Tuning an antibody Fv against a Halarcobacter protein

The target is a dinitrogenase iron-molybdenum cofactor biosynthesis domain-containing protein from Halarcobacter.

Target sequence, whose residues carry no prefix: MTKFVFPTKEQLSYISPVESGFEDSEYLTILSCIGQEIDSVDIIQNPYLDNENKFMEMCKDEHINVVMSPKKNHLPIKELQENGISVYKVDTNKKVLNIFSDFVQDKLERLNS

Starting heavy (H:) and light (L:) chains, each numbered sequentially: VH: EVQLQQSGAELVRPGALVKLSCKASGFSVNDFAIHWVKQRPEQGLEWIGRIRPLKGEIIYDPKFQGKASITADTSSNTAYLQLSSLTSEDTAVYYCARYSIETGSAGFTYWGQGTSVTVSS VL: DIQMTQSPASLSVSVGETVTITCRASENINKALAWYQQKQGKSPQLLVYATDDLADGVPSRFSGSGSGTQYSLKINSLQSEDFGNYYCQHGLLGKPWTFGGGTKLEIK

Predicted complex (target, then binder):
Amino acid sequence: MTKFVFPTKEQLSYISPVESGFEDSEYLTILSCIGQEIDSVDIIQNPYLDNENKFMEMCKDEHINVVMSPKKNHLPIKELQENGISVYKVDTNKKVLNIFSDFVQDKLERLNS
Amino acid sequence: EVQLQQSGAELVRPGALVKLSCKASGFSVNDFAIHWVKQRPEQGLEWIGRIRPLKGEIIYDPKFQGKASITADTSSNTAYLQLSSLTSEDTAVYYCARYSIETGSAGFTYWGQGTSVTVSS
Amino acid sequence: DIQMTQSPASLSVSVGETVTITCRASENINKALAWYQQKQGKSPQLLVYATDDLADGVPSRFSGSGSGTQYSLKINSLQSEDFGNYYCQHGLLGKPWTFGGGTKLEIK
């Protein structure tokens, strides 16, 4: 089971478009997948990302493996990487399912510190 | 290339049982859910259920609970639909289907050619 | 089960016309809506998924739209190959998936 987190403001499951960043998104959409399939989707209220410790706590509590972000700002990228959590660059306004498809097809670039 | 090859047409008696097959090629049935869809000319398409062998998960529409049994054999890369206690309402074409990586769970890209089941008295 | 009400049940139109087929869900389906075309004697073919994403190889004269409980498929400038049956389908995770009753599109 691999878990992905996306910054979103809509509650449209895997159809939700990604927001411009985690600091501005009202929700986090968490995608759980098995193999190359979406298994389930959870939507949670977003802790404020200017608190990097709260973001890391969320990632640990939810067992996040991959962070999907339009940008580096307001993310503890170094700490995420040290905990085995990959961070990928994604386009704002792209739907969660389309980004997942891009990931499975190796079309996404990593975000490095 | 992804393909779903279904078994041939069935002519069966009321009260009997039939088992339909859907052989996958180009992918493993362990990696993707296989869905089953019934089509009667007057009622359109009906989703029967799905199997995810990797998760050990089988889900049915409540209308098919007790009627349908979905299984898979990963060693032969084949999914099966078993229909029991057949009546004239079971006369239909039955499809197996799979979504693509691109569509995710949002739509069925791949369909078998369909198996015609005729229940005659 | 979520009820999918599709209209019209049939249409008779000419090549070159523009048509709209509608699909109403009995509850919010969060834009998890697909459209299929089926030619007589053949398997269904995916046209649109996630409300407005075109499947690979589908011509741009097809488009989907909608939100909440109301969805539409629009076909601009109909071609002779567009005649056949059309079905909507919701794809909400955690619910049995259901199809609309279908729309038969015939050449006038």

All structures and binding effects described here are computed, and none is measured.

What does L to V at position L:93 do, where the leucine rests against target Y14? The design underperforms in silico against the starting sequence, our initial reference. Valine still meets Y14, but packing loosens elsewhere, so the shorter side chain may seat the antibody less well.

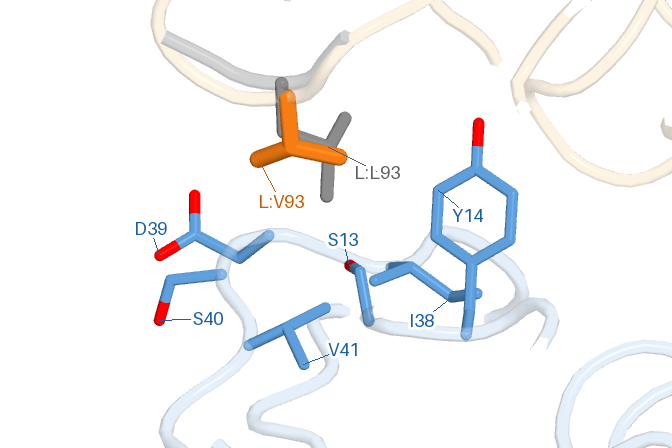
L to V at position L:93 near Y14 and I38, with the old side chain gray, the new one orange and target residues blue. Only one of the repeated predictions is pictured each time, with dashes for its possible hydrogen bonds; a bond that most other predictions lack is treated as absent in the text.

Is there room for T to Y at position H:103, which only grazes L97? The calculation disfavors it. Tyrosine reaches Q105 and its backbone bonds to S101, but H:S105 loses Y14, suggesting that the ring displaces the CDR-H3 loop.

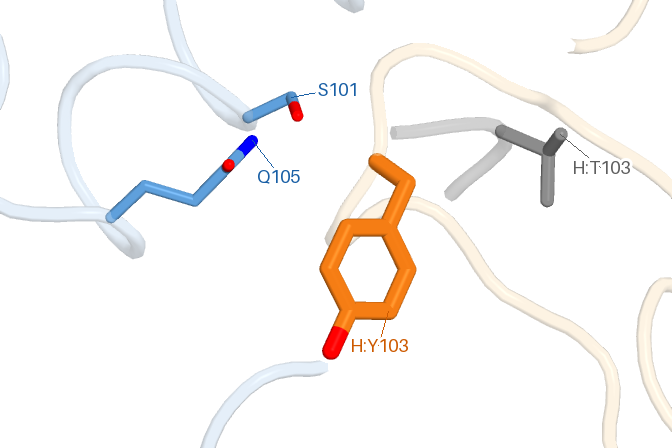
T to Y at position H:103 near S101 and Q105, with the old binder laid onto the new pose.

What about E to D at position H:102 with T to V at position H:103, which brush S101 and L97 respectively? The pair is computed to be unfavorable. Both replacements make only glancing contacts, perhaps too little to offset packing lost elsewhere on E37 and Y14.

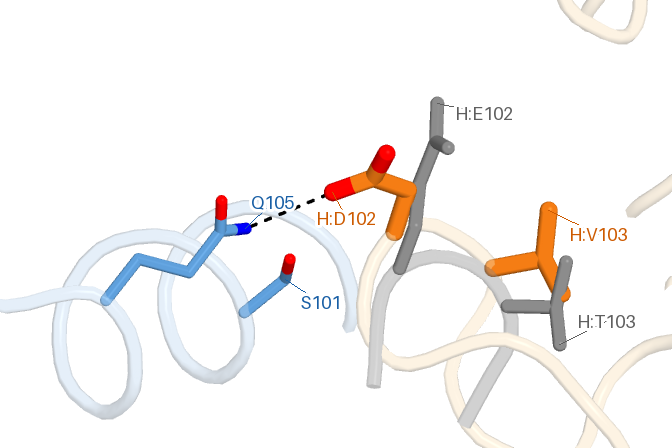
E to D at position H:102 and T to V at position H:103, near S101 and Q105.

L:Y49 lies against L97, and L:D52 forms a salt bridge with K95. What follows from Y to T at position L:49 with D to E at position L:52? The change is predicted to be damaging. Neither new residue holds a steady contact, suggesting that reach and geometry matter even when charge is conserved.

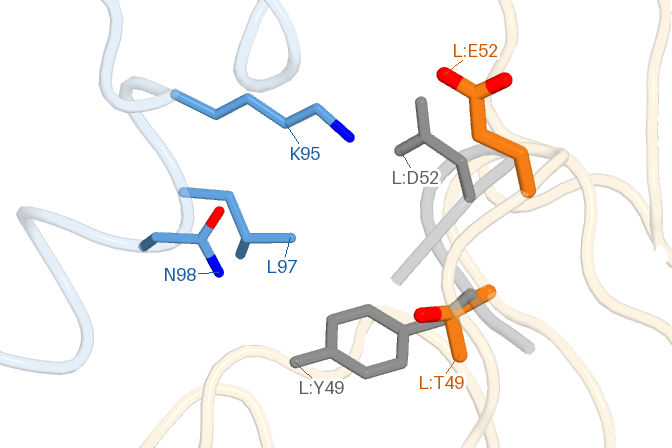
Y to T at position L:49 and D to E at position L:52, near K95, L97 and N98.

How do S to L at position H:105 and G to P at position L:91 fare, given that both originals make backbone hydrogen bonds to Y14? They underperform in silico. Leucine keeps its bond and adds I38, while proline loses its bond, a plausible source of the cost.

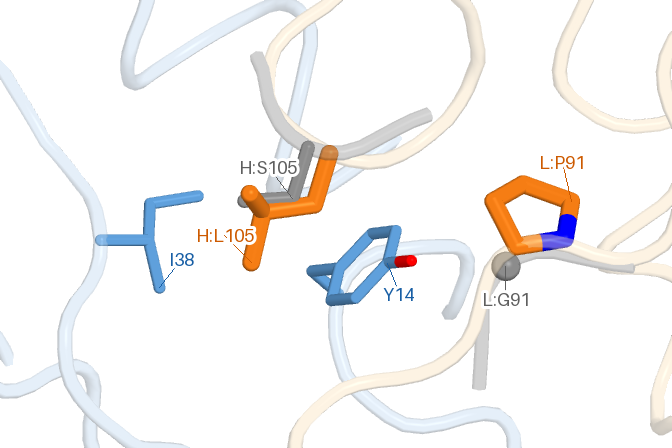
S to L at position H:105 and G to P at position L:91, near Y14 and I38.

Does K to V at position L:31 suit the lysine's nonpolar partners, L12 and I15? It is predicted to be harmful. Valine retains both, so the cause may be the packing lost elsewhere on D39, Y14 and L97.

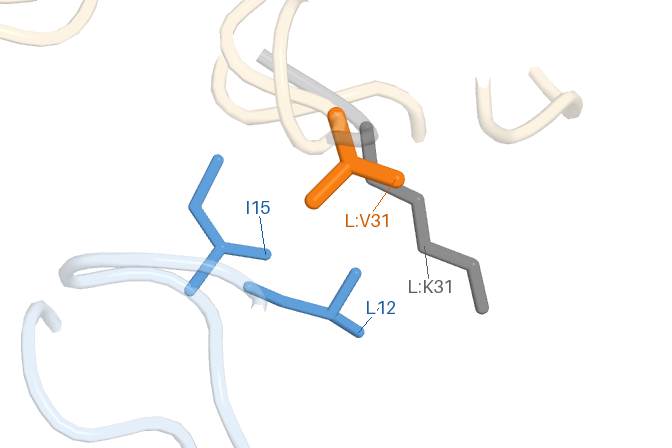
K to V at position L:31, near L12 and I15.

What happens with I to P at position H:101, where isoleucine leans on V104 and Q105? This design outperforms the reference in silico and replaces it. The backbones of H:P101 and H:E102 now hydrogen-bond to target S101. Proline restricts backbone motion and may hold the loop in a shape that suits this helix.

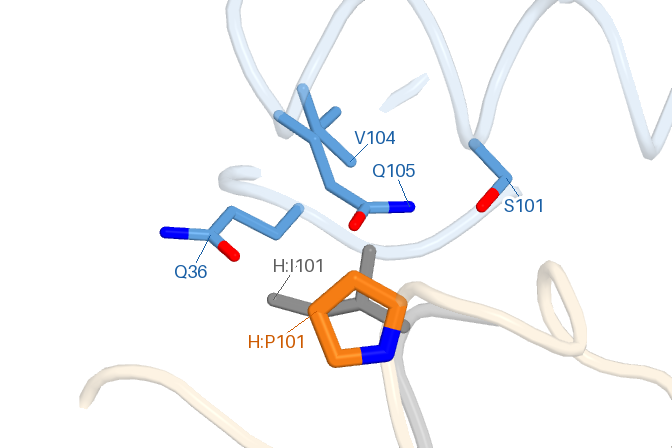
I to P at position H:101, near Q36, S101, V104 and Q105.

H:F32 covers Q36 and E37, while L:K31 meets L12 and I15. How does F to M at position H:32 combine with K to R at position L:31? The result is computed to be unfavorable. Methionine keeps both partners, but arginine loses L12 and sits near K95, where the positive charges probably repel.

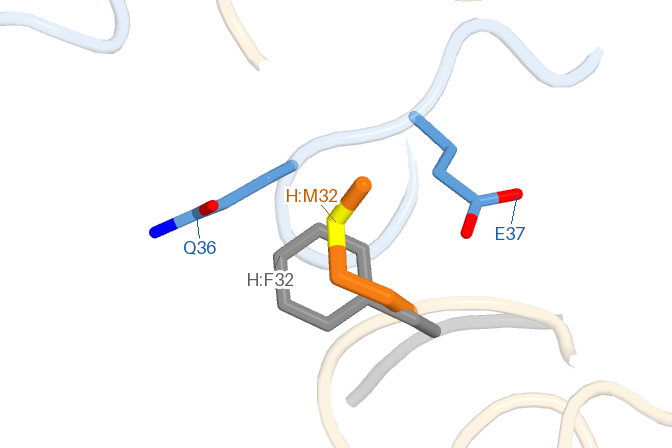
F to M at position H:32, near Q36 and E37.

H:L54 touches I34, and L:D53 pairs with K95 and hydrogen-bonds to N98. What comes of L to Y at position H:54 with D to F at position L:53? The calculation strongly disfavors them. The complex cannot be placed reliably, so its contacts are unknown. Phenylalanine cannot make aspartate's polar bonds, though either mutation could be responsible.

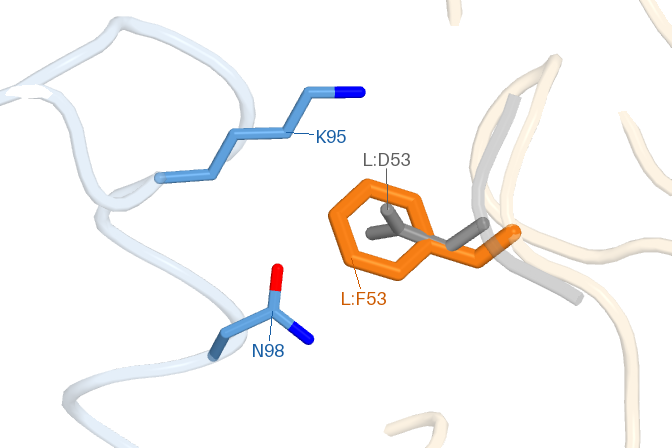
D to F at position L:53, near K95 and N98.

H:G104 skims L97 and S101, and H:S105 bonds to the I38 backbone. What do G to L at position H:104 and S to T at position H:105 bring? They are predicted to be tolerated, with no clear gain, and the reference stays. Leucine nestles against L97, F100 and S101, while threonine loses the I38 bond, so the effects may cancel.

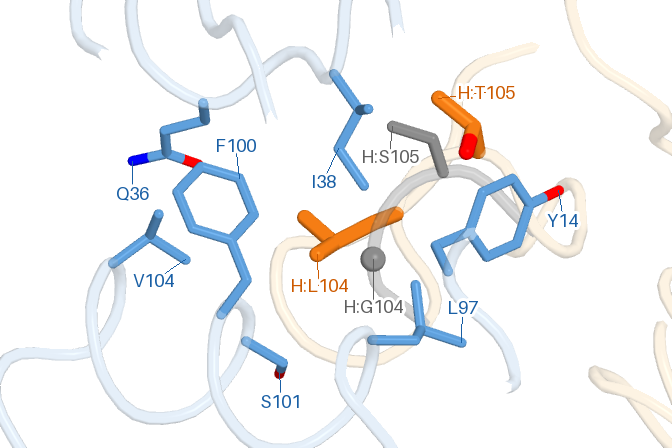
G to L at position H:104 and S to T at position H:105, near I38, L97, F100 and S101.

The H:E102 backbone bonds to S101, whereas L:W97 has no lasting target contact. What of E to S at position H:102 with W to A at position L:97? The pair is predicted to be advantageous, and this design becomes the reference. Serine keeps the bond, alanine still has no steady partner, and H:D31 gains a backbone bond with Q36. These contacts do not reveal which mutation helps.

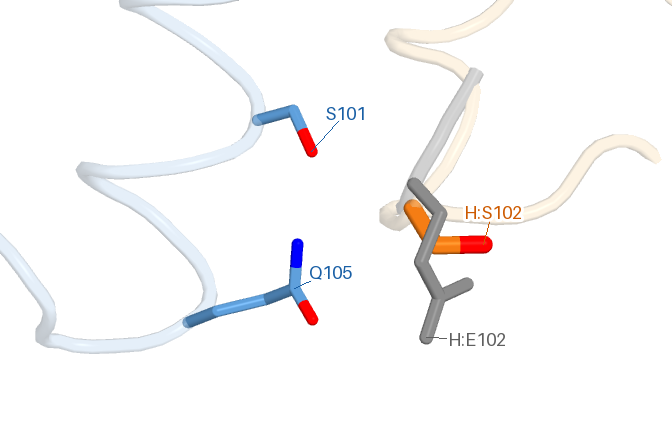
E to S at position H:102, near S101 and Q105.

What does P to Y at position H:101 do, where proline's backbone bonds to S101? It underperforms in silico. Tyrosine keeps that bond and adds Q36, V104 and Q105, but H:S105 loses its bond to I38. Loop shape may matter more here than added contact.

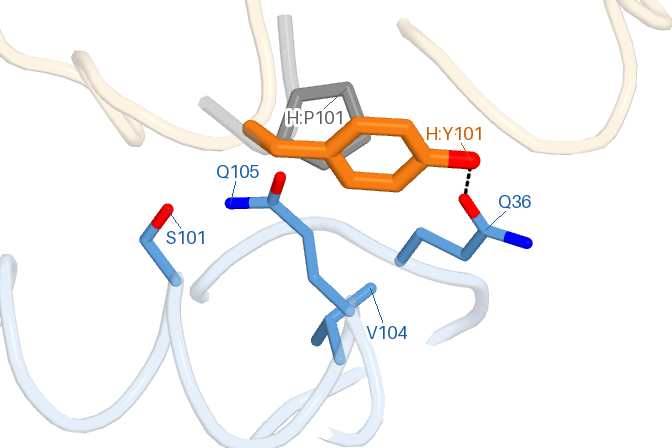
P to Y at position H:101, near Q36, S101, V104 and Q105.

And what if the same proline reverts, P to I at position H:101, alongside K to N at position L:31, where lysine rests on I15? This is predicted to be harmful. Asparagine touches L12 and I15, while isoleucine meets S101 and V104 without the backbone bond. That fits a preference for proline, though the mutations are not separated.

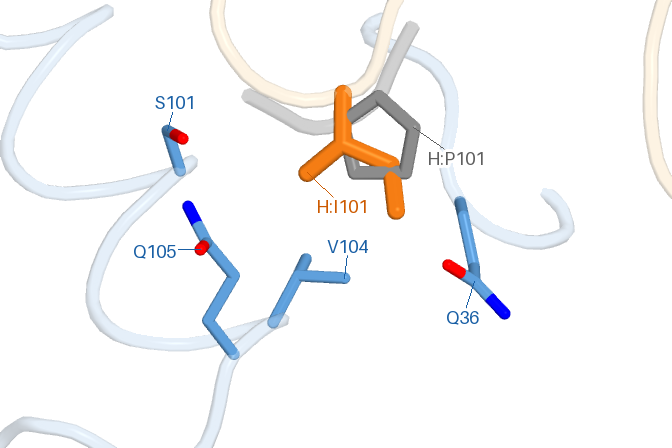
P to I at position H:101, near S101 and V104.

H:D31 shares a backbone bond with Q36, and H:G104 sits loosely by I38, L97, F100 and S101. How do D to P at position H:31 and G to S at position H:104 compare? They are predicted to be harmless but no better, leaving the reference unchanged. Serine bonds to the L97 backbone as proline gives up Q36, possibly an even trade.

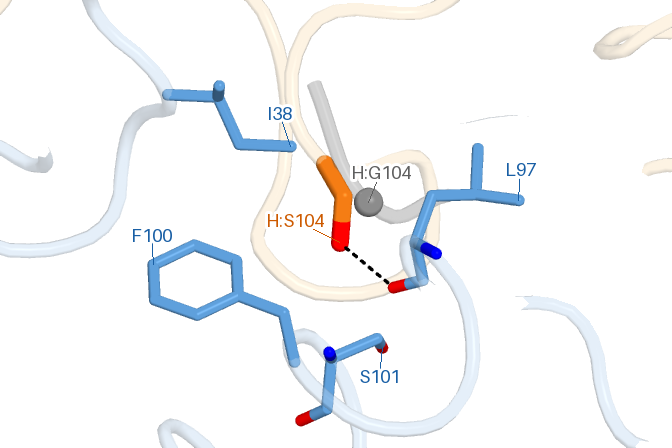
G to S at position H:104, near I38, L97, F100 and S101.

H:R52 forms salt bridges with E37 and D39, and H:S105 touches E37 and bonds to I38. What follows from R to L at position H:52 with S to P at position H:105? The pair is computed to be roughly neutral and is not kept. The salt bridges vanish, but proline's packing against Y14 and I38 may compensate.

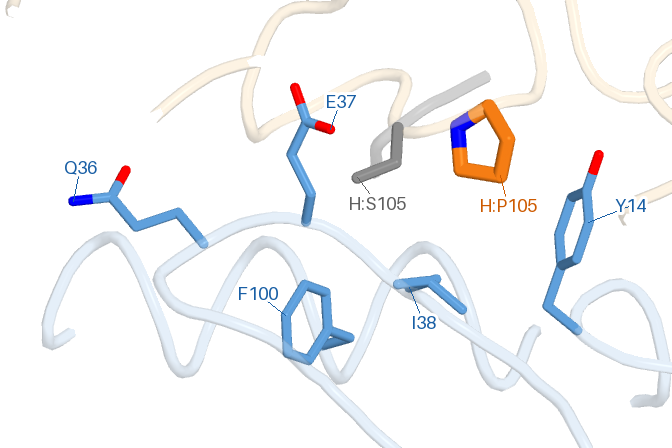
S to P at position H:105, near Y14, E37 and I38.

H:T103 lightly contacts L97 and S101, while L:A50 abuts L97 and makes a backbone bond to K95. What about T to V at position H:103 with A to T at position L:50? The design underperforms by a wide margin in silico. Valine now meets Q36, S101, V104 and Q105, and threonine bonds to K95 but trades L97 for Y14 and I15. With packing on I34 and D39 also reduced, the antibody may have shifted.

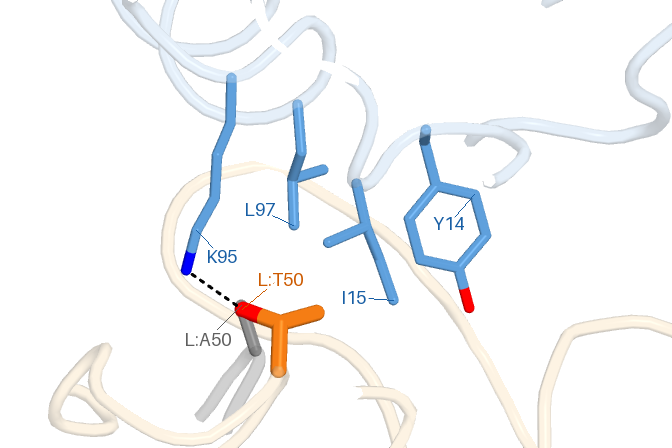
A to T at position L:50, near Y14, I15, K95 and L97.

H:Y99 lies against E37, and the H:S102 backbone bonds to S101. How do Y to R at position H:99 and S to E at position H:102 fare? The calculation favors them, giving a new reference. Glutamate keeps the backbone bond, and H:P101 gains Q36 and V104. Arginine only grazes E37, so attraction to that acidic patch is a possible explanation that the contacts do not establish.

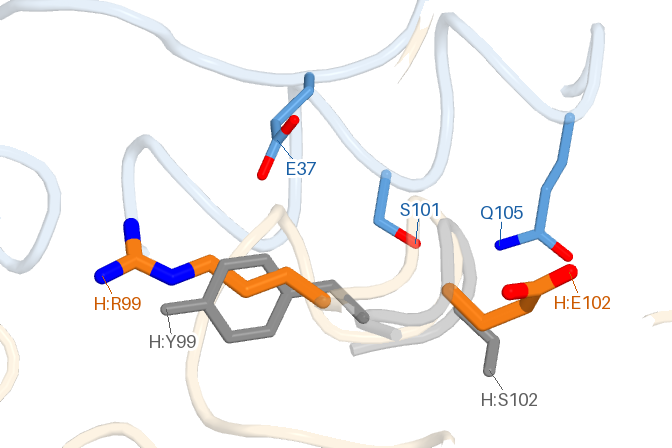
Y to R at position H:99 and S to E at position H:102, near E37, S101 and Q105.

This design is the best overall and far outperforms the start in silico, with a confidently modelled interface. It carries Y to R at position H:99, I to P at position H:101 and W to A at position L:97, while H:102 is back to glutamate.

Final sequence: VH: EVQLQQSGAELVRPGALVKLSCKASGFSVNDFAIHWVKQRPEQGLEWIGRIRPLKGEIIYDPKFQGKASITADTSSNTAYLQLSSLTSEDTAVYYCARRSPETGSAGFTYWGQGTSVTVSS VL: DIQMTQSPASLSVSVGETVTITCRASENINKALAWYQQKQGKSPQLLVYATDDLADGVPSRFSGSGSGTQYSLKINSLQSEDFGNYYCQHGLLGKPATFGGGTKLEIK

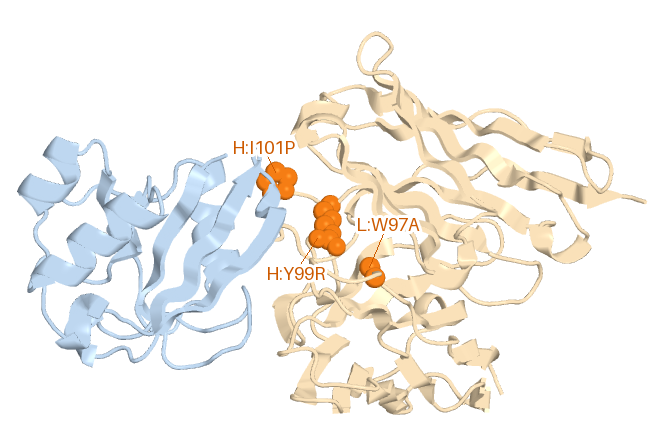
The final complex, with the target pale blue, the binder pale orange and side chains that differ from the start as orange spheres.

The predictions favor a CDR-H3 that presents its backbone to target S101, with proline at H:101 preferred over isoleucine or tyrosine. Arginine at H:99 and alanine at L:97 belong to favored pairs, though neither is tested alone. On the light chain, the predictions favor keeping aspartates at L:52 and L:53 facing K95, tyrosine at L:49 and a small alanine at L:50 against target L97, and glycine at L:91 and leucine at L:93 by Y14. Most of that evidence also comes from paired mutations. Lysine fares best at L:31, beside I15.

The positive H:R52 and H:K55 meet the acidic strand holding E37 and D39, although one design loses the arginine at no net predicted cost, and H:104 and H:105 allow some variety. The predictions argue against a bulky ring at H:103, extra positive charge near K95, and adding contacts at the expense of the existing fit.